The target was an AraC-type DNA-binding domain-containing protein from Eubacteriales, possibly a single domain of the full protein. Its binding site was largely helical, with adjoining strands and loops, and the starting design was a four-helix minibinder of 63 residues.

Target sequence: MIEKTIGRMPAPGEAVTSGTGRKNSAGTYIVRKAVKYIQENYRNRLTLAVVAEQLFVSQWHLSKLINWYTGNSFSELLNQVRIEEARKLLKDPKRRVGDIAVEVGFSDSAHFCHVFKRQIGISAGEYRNRVMKGLIDEESEEV

Starting binder sequence: SLKEIRELEDEASKKGDKPAAKKYFRMYTEEAQKTPEGRKYFKELEKEGNPNFIEEMAEDFNQ

Predicted starting complex, target first:
């Protein structure tokens, strides 16, 4: 999911048309760096302010760029990364769903369950059940 | 400080004051480049990303 978002952006230094899409190589480069930073730091409390500071841009500017180039908010991108990692941890039957939520960076298990179901289409518990029965391994190759 | 300049830019952006936001962005880039780390960062952005990086980012405020 997150890789599809990145893969649709122009490469750094690639020419883009001006005046119509507000897509330029500087903005694309910043968004790619933001996504990478999220992928490296999702377990921690991570805010738009922290990422913006690392990239030498303002919060407002970074928020605007993320939305323009990915169609997502910062929070949506962060949640996408966290949910993707949670899917991997759900393969271990010894890990409780609530502990997984905390491990991938959610402060609220109820919020995790809601976001997981919204993004994956089934609950975390049902996802685990299907993985344990071998039903998802073939399907997850398609995601 | 860099933090203070960034906060001013964000406030101007929230108010829709594009000239002020652009001014604070430029102040931020100038202040950040006063350190070796900041100079290296902006040189890398221009080299690997876009030779007009700062100007392209500044023009975002006109939209």
């Amino acid at each position: 999911m997150i890789e599809k978002t990145i893969g649709r952006m122009p490469a750094p230094g690639e020419a883009v048309t001006s005046g119509t899409g507000r897509k330029n190589s500087a903005g694309t480069y910043i968004v790619r760096k933001a996504v990478k930073y999220i992928q490296e730091n999702y377990r921690n409390r991570l805010t738009l302010a922290v990422v913006a500071e690392q990239l030498f841009v303002s919060q407002w500017h970074l928020s605007k760029l993320i939305n323009w180039y990915t169609g997502n908010s910062f929070s949506e991108l962060l949640n996408q990364v966290r949910i993707e990692e949670a899917r991997k941890l759900l393969k271990d039957p010894k890990r409780r769903v609530g502990d997984i939520a905390v491990e991938v960076g959610f402060s609220d298990s109820a919020h995790f369950c809601h976001v997981f179901k919204r993004q994956i289409g089934i609950s975390a518990g049902e996802y685990r059940n299907r993985v344990m029965k071998g039903l998802i391994d073939e399907e997850s190759e398609e995601v | 400080s860099l933090k203070e300049i960034r906060e001013l830019e964000d406030e101007a952006s929230k108010k829709g004051d594009k000239p002020a936001a652009k001014k604070y962005f430029r102040m931020y880039t100038e202040e950040a480049q006063k350190t070796p780390e900041g100079r290296k960062y902006f040189k890398e952005l221009e080299k690997e990303g876009n030779p007009n990086f700062i100007e392209e980012m500044a023009e975002d405020f006109n939209q």

Initially, binder helix 1 lay against target S58, Q59 and W60, helices 2 and 3 surrounded target F56, and helix 4 covered target A26, I30 and H61. Each mutant was made from, and compared with, the best design so far, and all changes refer to the binder. All structures and outcomes were model predictions, untested by experiment.

The first mutant, F53M with M57H in helix 4, was predicted to bind more weakly than the starting design. Both original residues had touched target A26 and I30, and M57 also reached target H61 and L65. The mutant could not be placed reliably, leaving its contacts unknown. A polar histidine may have suited this largely nonpolar patch poorly.

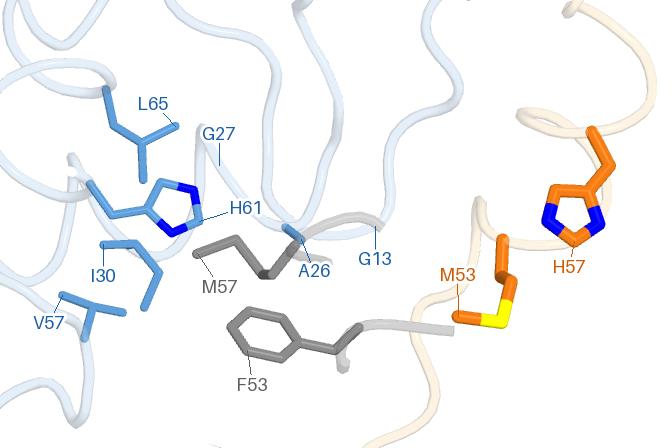
M57H and F53M laid onto the earlier pose, with old side chains gray, new ones orange and target residues, including A26, I30 and H61, blue. Each close-up shows one of several predicted models, with close polar atoms joined by dashes; the description keeps to bonds found in a majority of the models.

Combining D10L in helix 1 with M57I in helix 4 was predicted to diminish binding. D10 had hydrogen-bonded to target S58 and to the backbone of target Q59 and W60, which a leucine side chain cannot do. No dependable complex emerged, and the branched isoleucine could also have contributed.

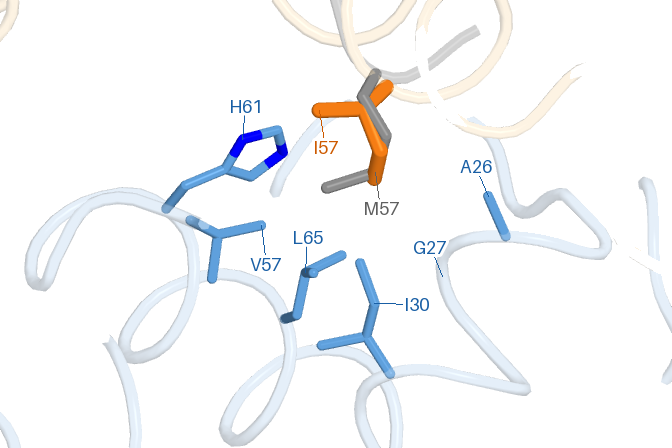
M57I with target A26, I30, H61 and L65.

S13A, in helix 1, was predicted to boost binding greatly and was carried forward. Both serine and alanine rested against target W60, but alanine favors helices and plausibly made a better nonpolar partner for the indole ring. Elsewhere, binder E44 gained a hydrogen bond to target Y29, while binder N50 lost one to target S25.

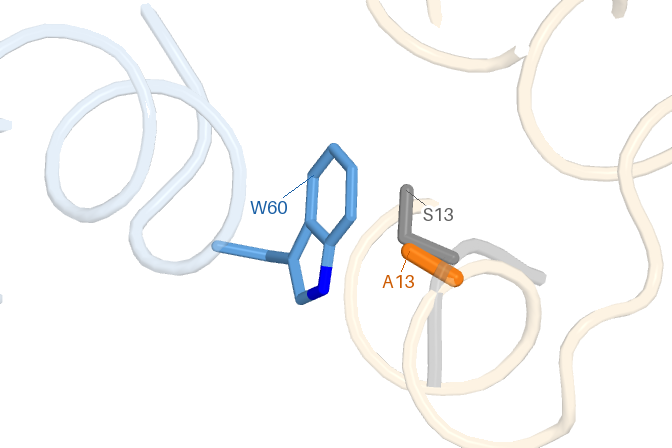
S13A beside target W60.

The mutant carrying R6K in helix 1 and Y28F in helix 2 was predicted to bind much more weakly than the S13A design. R6 had lain along target E53, V57 and S58, and Y28 against target F56. Although both changes were conservative, the binder's placement became uncertain, and neither could be blamed alone.

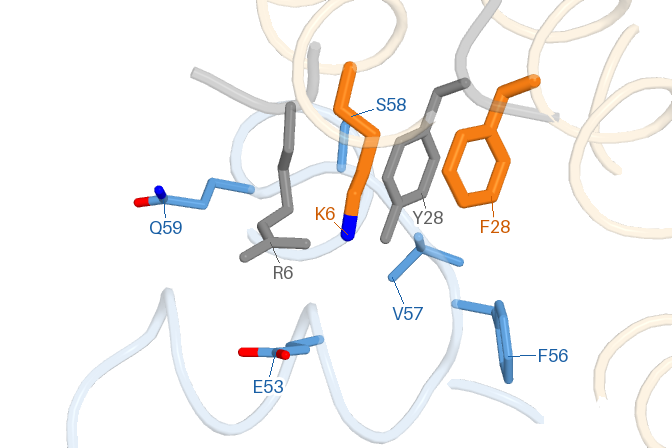
R6K and Y28F with target E53, F56, V57 and S58.

Pairing R6K with E48W in helix 3 was predicted to diminish binding sharply. The shorter lysine retained only target S58. The tryptophan kept the glutamate's contact with target Y29 and added target A11 and P12, but binder E44 lost its hydrogen bond to Y29. The added aromatic surface apparently did not offset the losses.

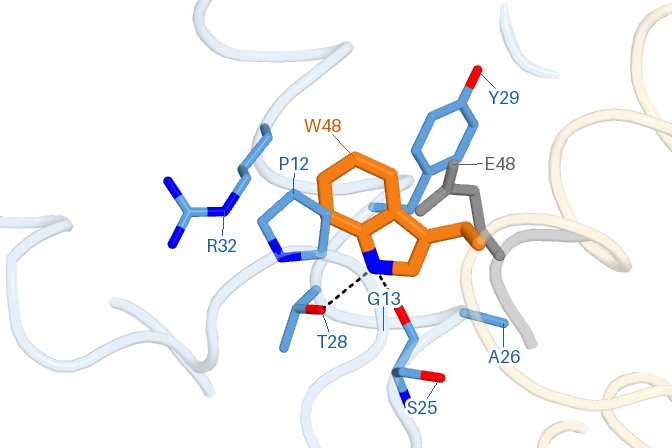
E48W with target P12, Y29 and R32.

With R6K and D10F together in helix 1, the binder was predicted to bind far more weakly. Its position on the target was unresolved. Phenylalanine cannot accept the hydrogen bonds that aspartate received from the backbone of target Q59 and W60, a likely cost alongside any from the lysine.

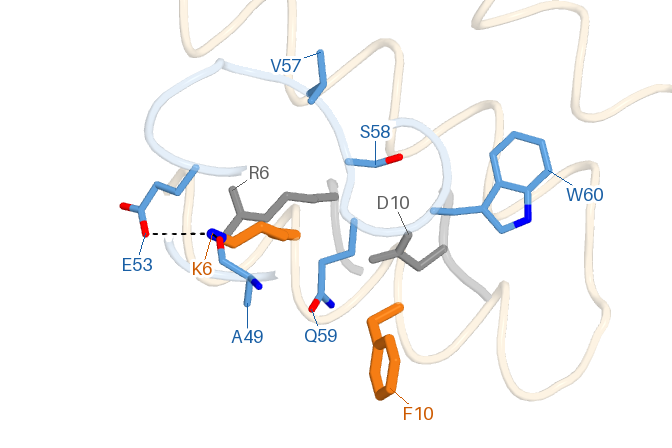
R6K and D10F with target E53, S58, Q59 and W60.

Y28F alone was predicted to diminish binding. Either ring met target F56, so the contacts did not explain the value of the hydroxyl. The penalty was smaller than for R6K with Y28F, suggesting that the lysine had carried a cost of its own.

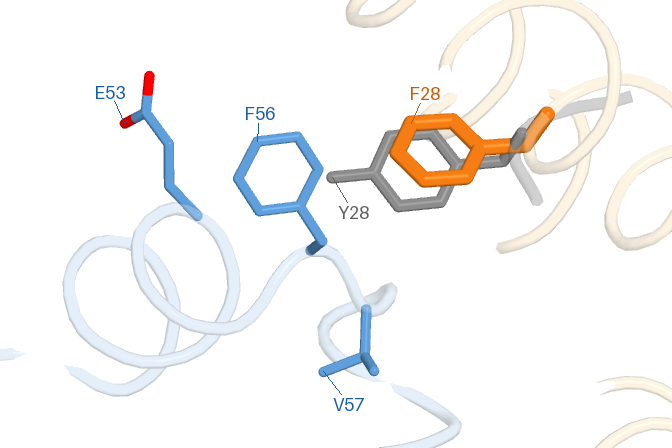
Y28F with target E53, F56 and V57.

The helix 1 changes R6P and D10I were predicted to diminish binding substantially. Proline touched only target S58, and isoleucine stayed beside target S58 and Q59 without any of the aspartate's hydrogen bonds. Helix 4 gained contacts, but these probably could not compensate for the lost polar pairing and proline's tendency to disrupt helices.

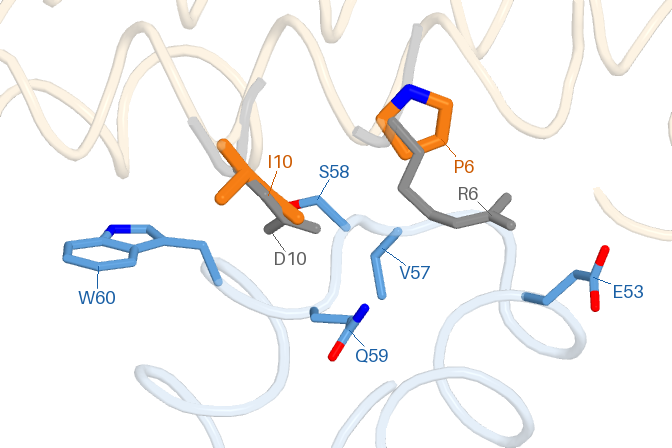
D10I and R6P with target E53, S58, Q59 and W60.

A mutant with D10W in helix 1 and L45M in helix 3 was predicted to bind much more weakly. L45 had nestled among target A26, Y29 and I30, and no trustworthy model showed where the new side chains went. Another hydrophobic replacement of D10 was a plausible cause, though the more flexible methionine might also have mattered.

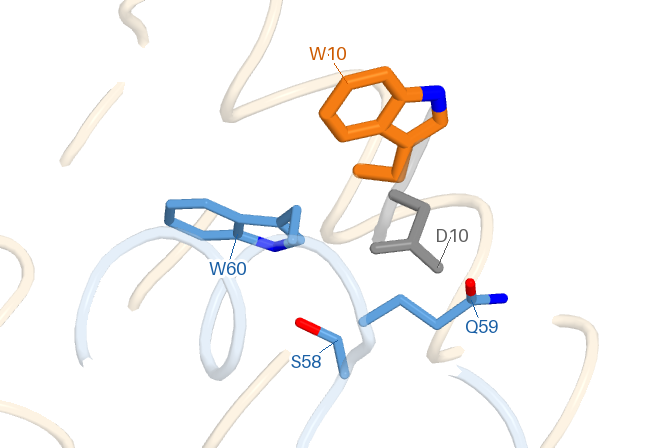
D10W with target S58, Q59 and W60.

F25L, in helix 2, was predicted to diminish binding markedly. The phenylalanine had contacted target H61, whereas the leucine met target Y29, L55 and F56 in a different binding arrangement. The aromatic ring may therefore have helped to set how the helical bundle sat on the target.

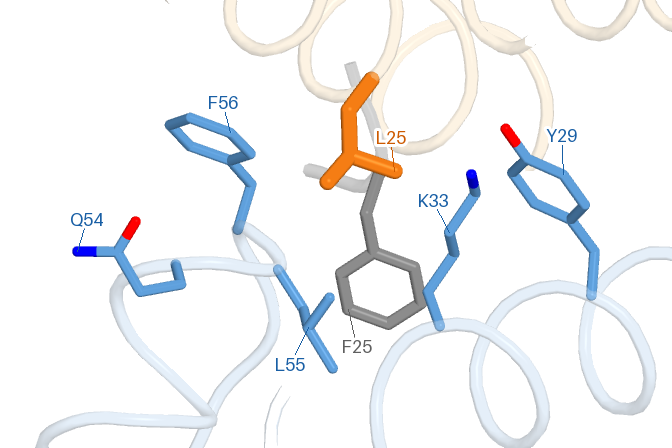
F25L, with the old binder laid onto the new pose, near target Y29, L55 and F56.

K47R in helix 3, together with N50H in the following loop, left predicted binding essentially unchanged and was not kept. Neither residue at position 47 engaged the target consistently. The histidine added contacts with target S25 and Y29, but gains may have been balanced by losses, including the hydrogen bond from binder D10 to target S58.

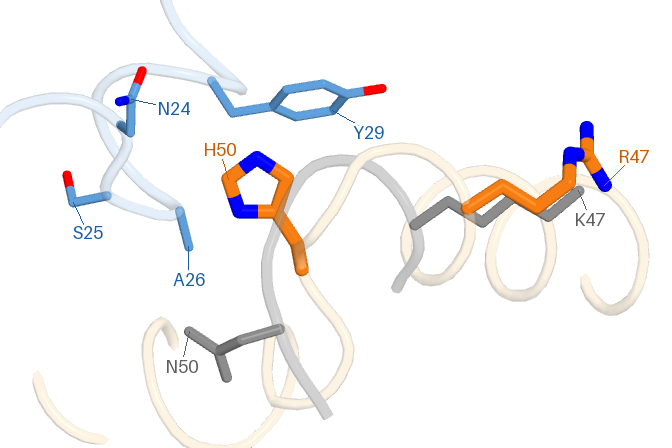
N50H and K47R, with the old binder laid onto the new pose, and target S25, A26 and Y29.

The mutant combining Y41F in helix 3 with N50S in the loop was predicted to bind more tightly and became the best design so far. Position 41 gave up a hydrogen bond to the target L55 backbone and a contact with target K33, and now lay among target Y29, L55 and F56, a setting suited to a nonpolar ring. The small serine touched target A26, where asparagine had lacked a steady partner, and binder E56 gained hydrogen bonds to the backbone of target S25 and A26. Either change could have supplied the benefit.

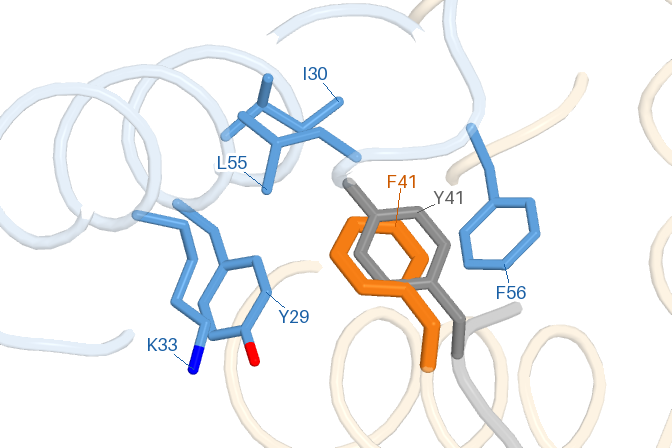
Y41F with target Y29, K33, L55 and F56.

Adding G49A in the loop and F53W in helix 4 was predicted to boost binding, and both were carried forward. The old residues had only grazed the target, whereas alanine settled against target S25 and A26, and tryptophan against A26. Binder E48 also gained a salt bridge to target R32, and the binder S50 backbone a hydrogen bond to target S25. Together, the larger side chains seemed to fill space at this edge of the site.

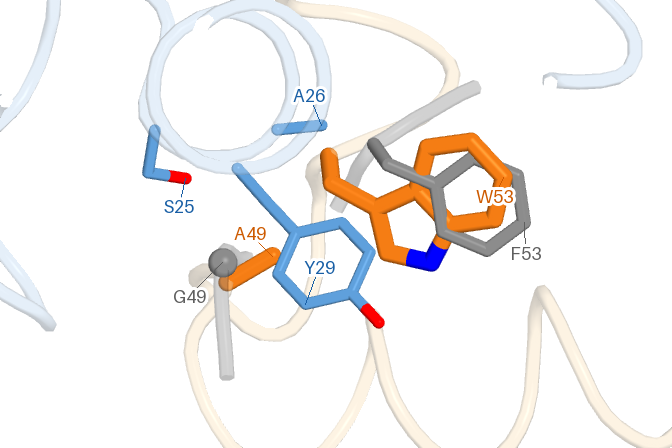
G49A and F53W with target S25, A26 and Y29.

Relative to that design, D10E in helix 1 with L45A in helix 3 was predicted to diminish binding strongly. Glutamate preserved the charge and the hydrogen bond to the target Q59 backbone, but lost those to target S58 and W60. Alanine reached target Y29 but no longer A26 or I30. Side-chain length may have mattered at both positions, with one now too long and the other too short.

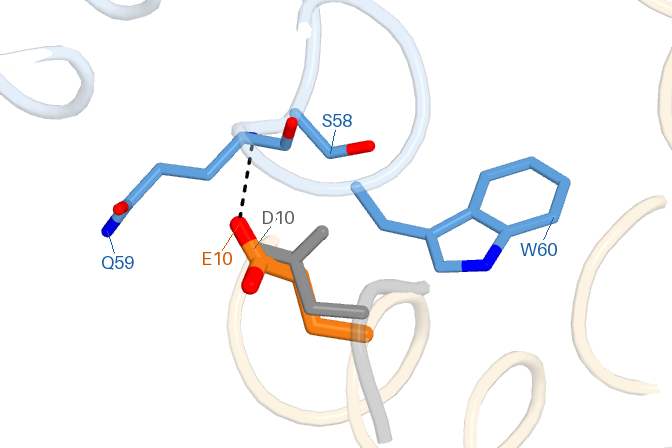
D10E with target S58, Q59 and W60.

The helix 4 mutant D60K was predicted to bind far more weakly. The aspartate had hydrogen-bonded to target N24 and H61 and rested against target W68. The mutant's binding arrangement could not be established, but a long, positive side chain presumably could not replace a compact hydrogen-bond acceptor there.

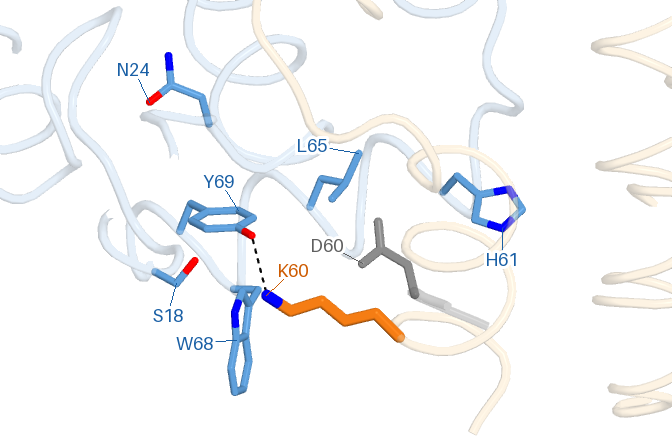
D60K with target N24, H61 and W68.

E48W in helix 3 and A49M in the loop were together predicted to diminish binding severely. Tryptophan kept target Y29 but lost target P12 and the salt bridge to target R32, while methionine extended to target N24. The links from binder S50, E59 and D60 to target S25, R22 and N24, respectively, also disappeared. Trading a charge pair for bulk may have been costly.

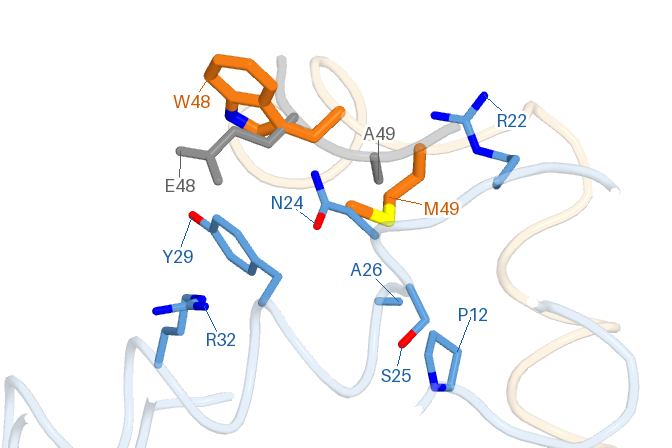
E48W and A49M with target P12, N24, Y29 and R32.

With F25V in helix 2 and E56D in helix 4, the binder was predicted to bind much more weakly. Valine scarcely reached target H61, the phenylalanine's partner, although aspartate met target N24 more fully than glutamate had. Given the F25L result, removal of the ring was the likelier cause, but this pair did not isolate it.

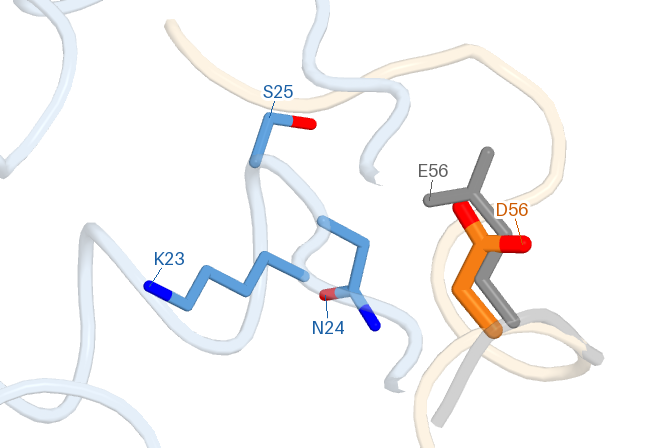
E56D with target K23, N24 and S25.

F42V in helix 3 plus E59D in helix 4 was predicted to diminish binding. Valine lost the phenylalanine's contact with target F56. Aspartate turned a simple contact with target R22 into a salt bridge, but the bridge between binder E48 and target R32 was lost. The new charge pair apparently did not repay these losses.

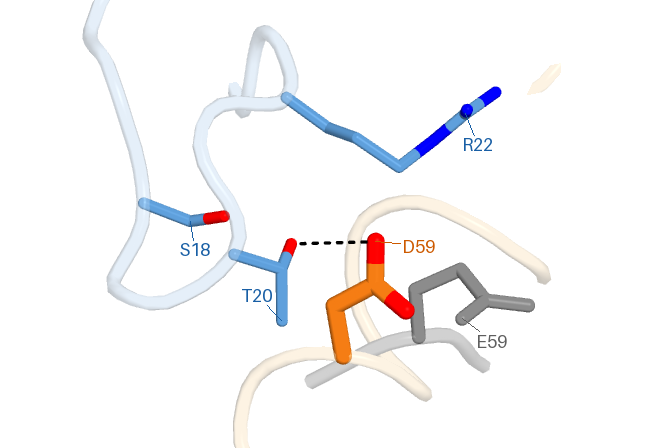
E59D with target S18, T20 and R22.

The mutant with A49V in the loop and N62L in helix 4 was predicted to bind about as tightly as the best design so far and was not adopted. Valine added target N24 to the alanine's contacts, while leucine lost the asparagine's marginal contact with target T20. Binder S50, E59 and D60 lost the same links as with E48W and A49M, suggesting that those losses alone did not explain that mutant's penalty.

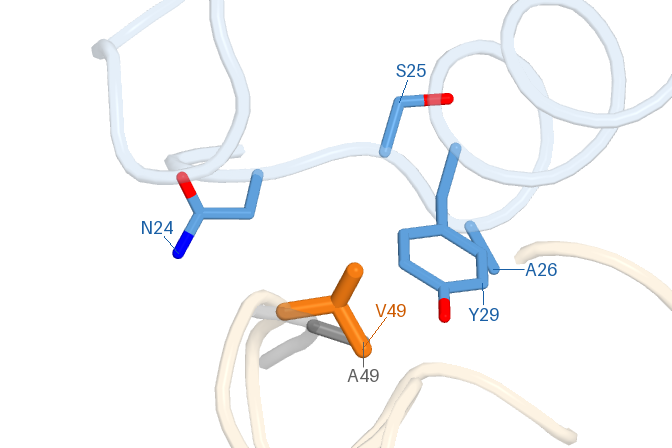
A49V with target N24, S25, A26 and Y29.

The best design overall carried S13A, Y41F, G49A, N50S and F53W. It was predicted to bind far more tightly than the starting design, with a confidently modelled interface.

Final binder sequence: SLKEIRELEDEAAKKGDKPAAKKYFRMYTEEAQKTPEGRKFFKELEKEASPNWIEEMAEDFNQ

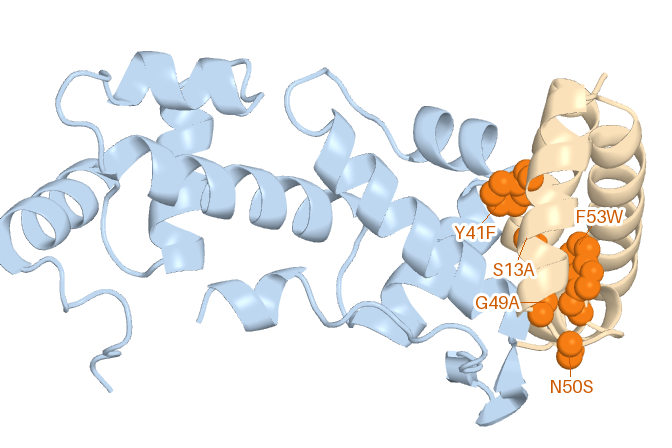
The final complex, with the target pale blue, the binder pale orange and side chains that differ from the start as orange spheres.

Taken together, the predictions favored a binder with short acidic anchors on either side of a nonpolar center. Binder D10 accepted hydrogen bonds where a target helix begins, at S58, Q59 and W60, and binder D60 engaged target N24 and H61. Every replacement of D10 fared poorly, although each came with a second change. In the center, the models favored aromatic residues at binder positions 28, 41 and 42 around target F56, with tyrosine preferred at 28. They also favored binder F25 against target H61, and binder L45 and M57 over target A26 and I30.

At the edges, the clearest predicted gain came from alanine at binder position 13, beside target W60. Near target S25 and A26, the favored combination was alanine or valine at binder position 49, serine at 50 and tryptophan at 53, with binder E48 facing target R32. Binder R6 was best retained near target E53 and S58. The predictions argued against hydrophobic or longer residues at position 10, lysine at 60, tryptophan at 48, and shrinking the central nonpolar side chains, even when new contacts appeared elsewhere.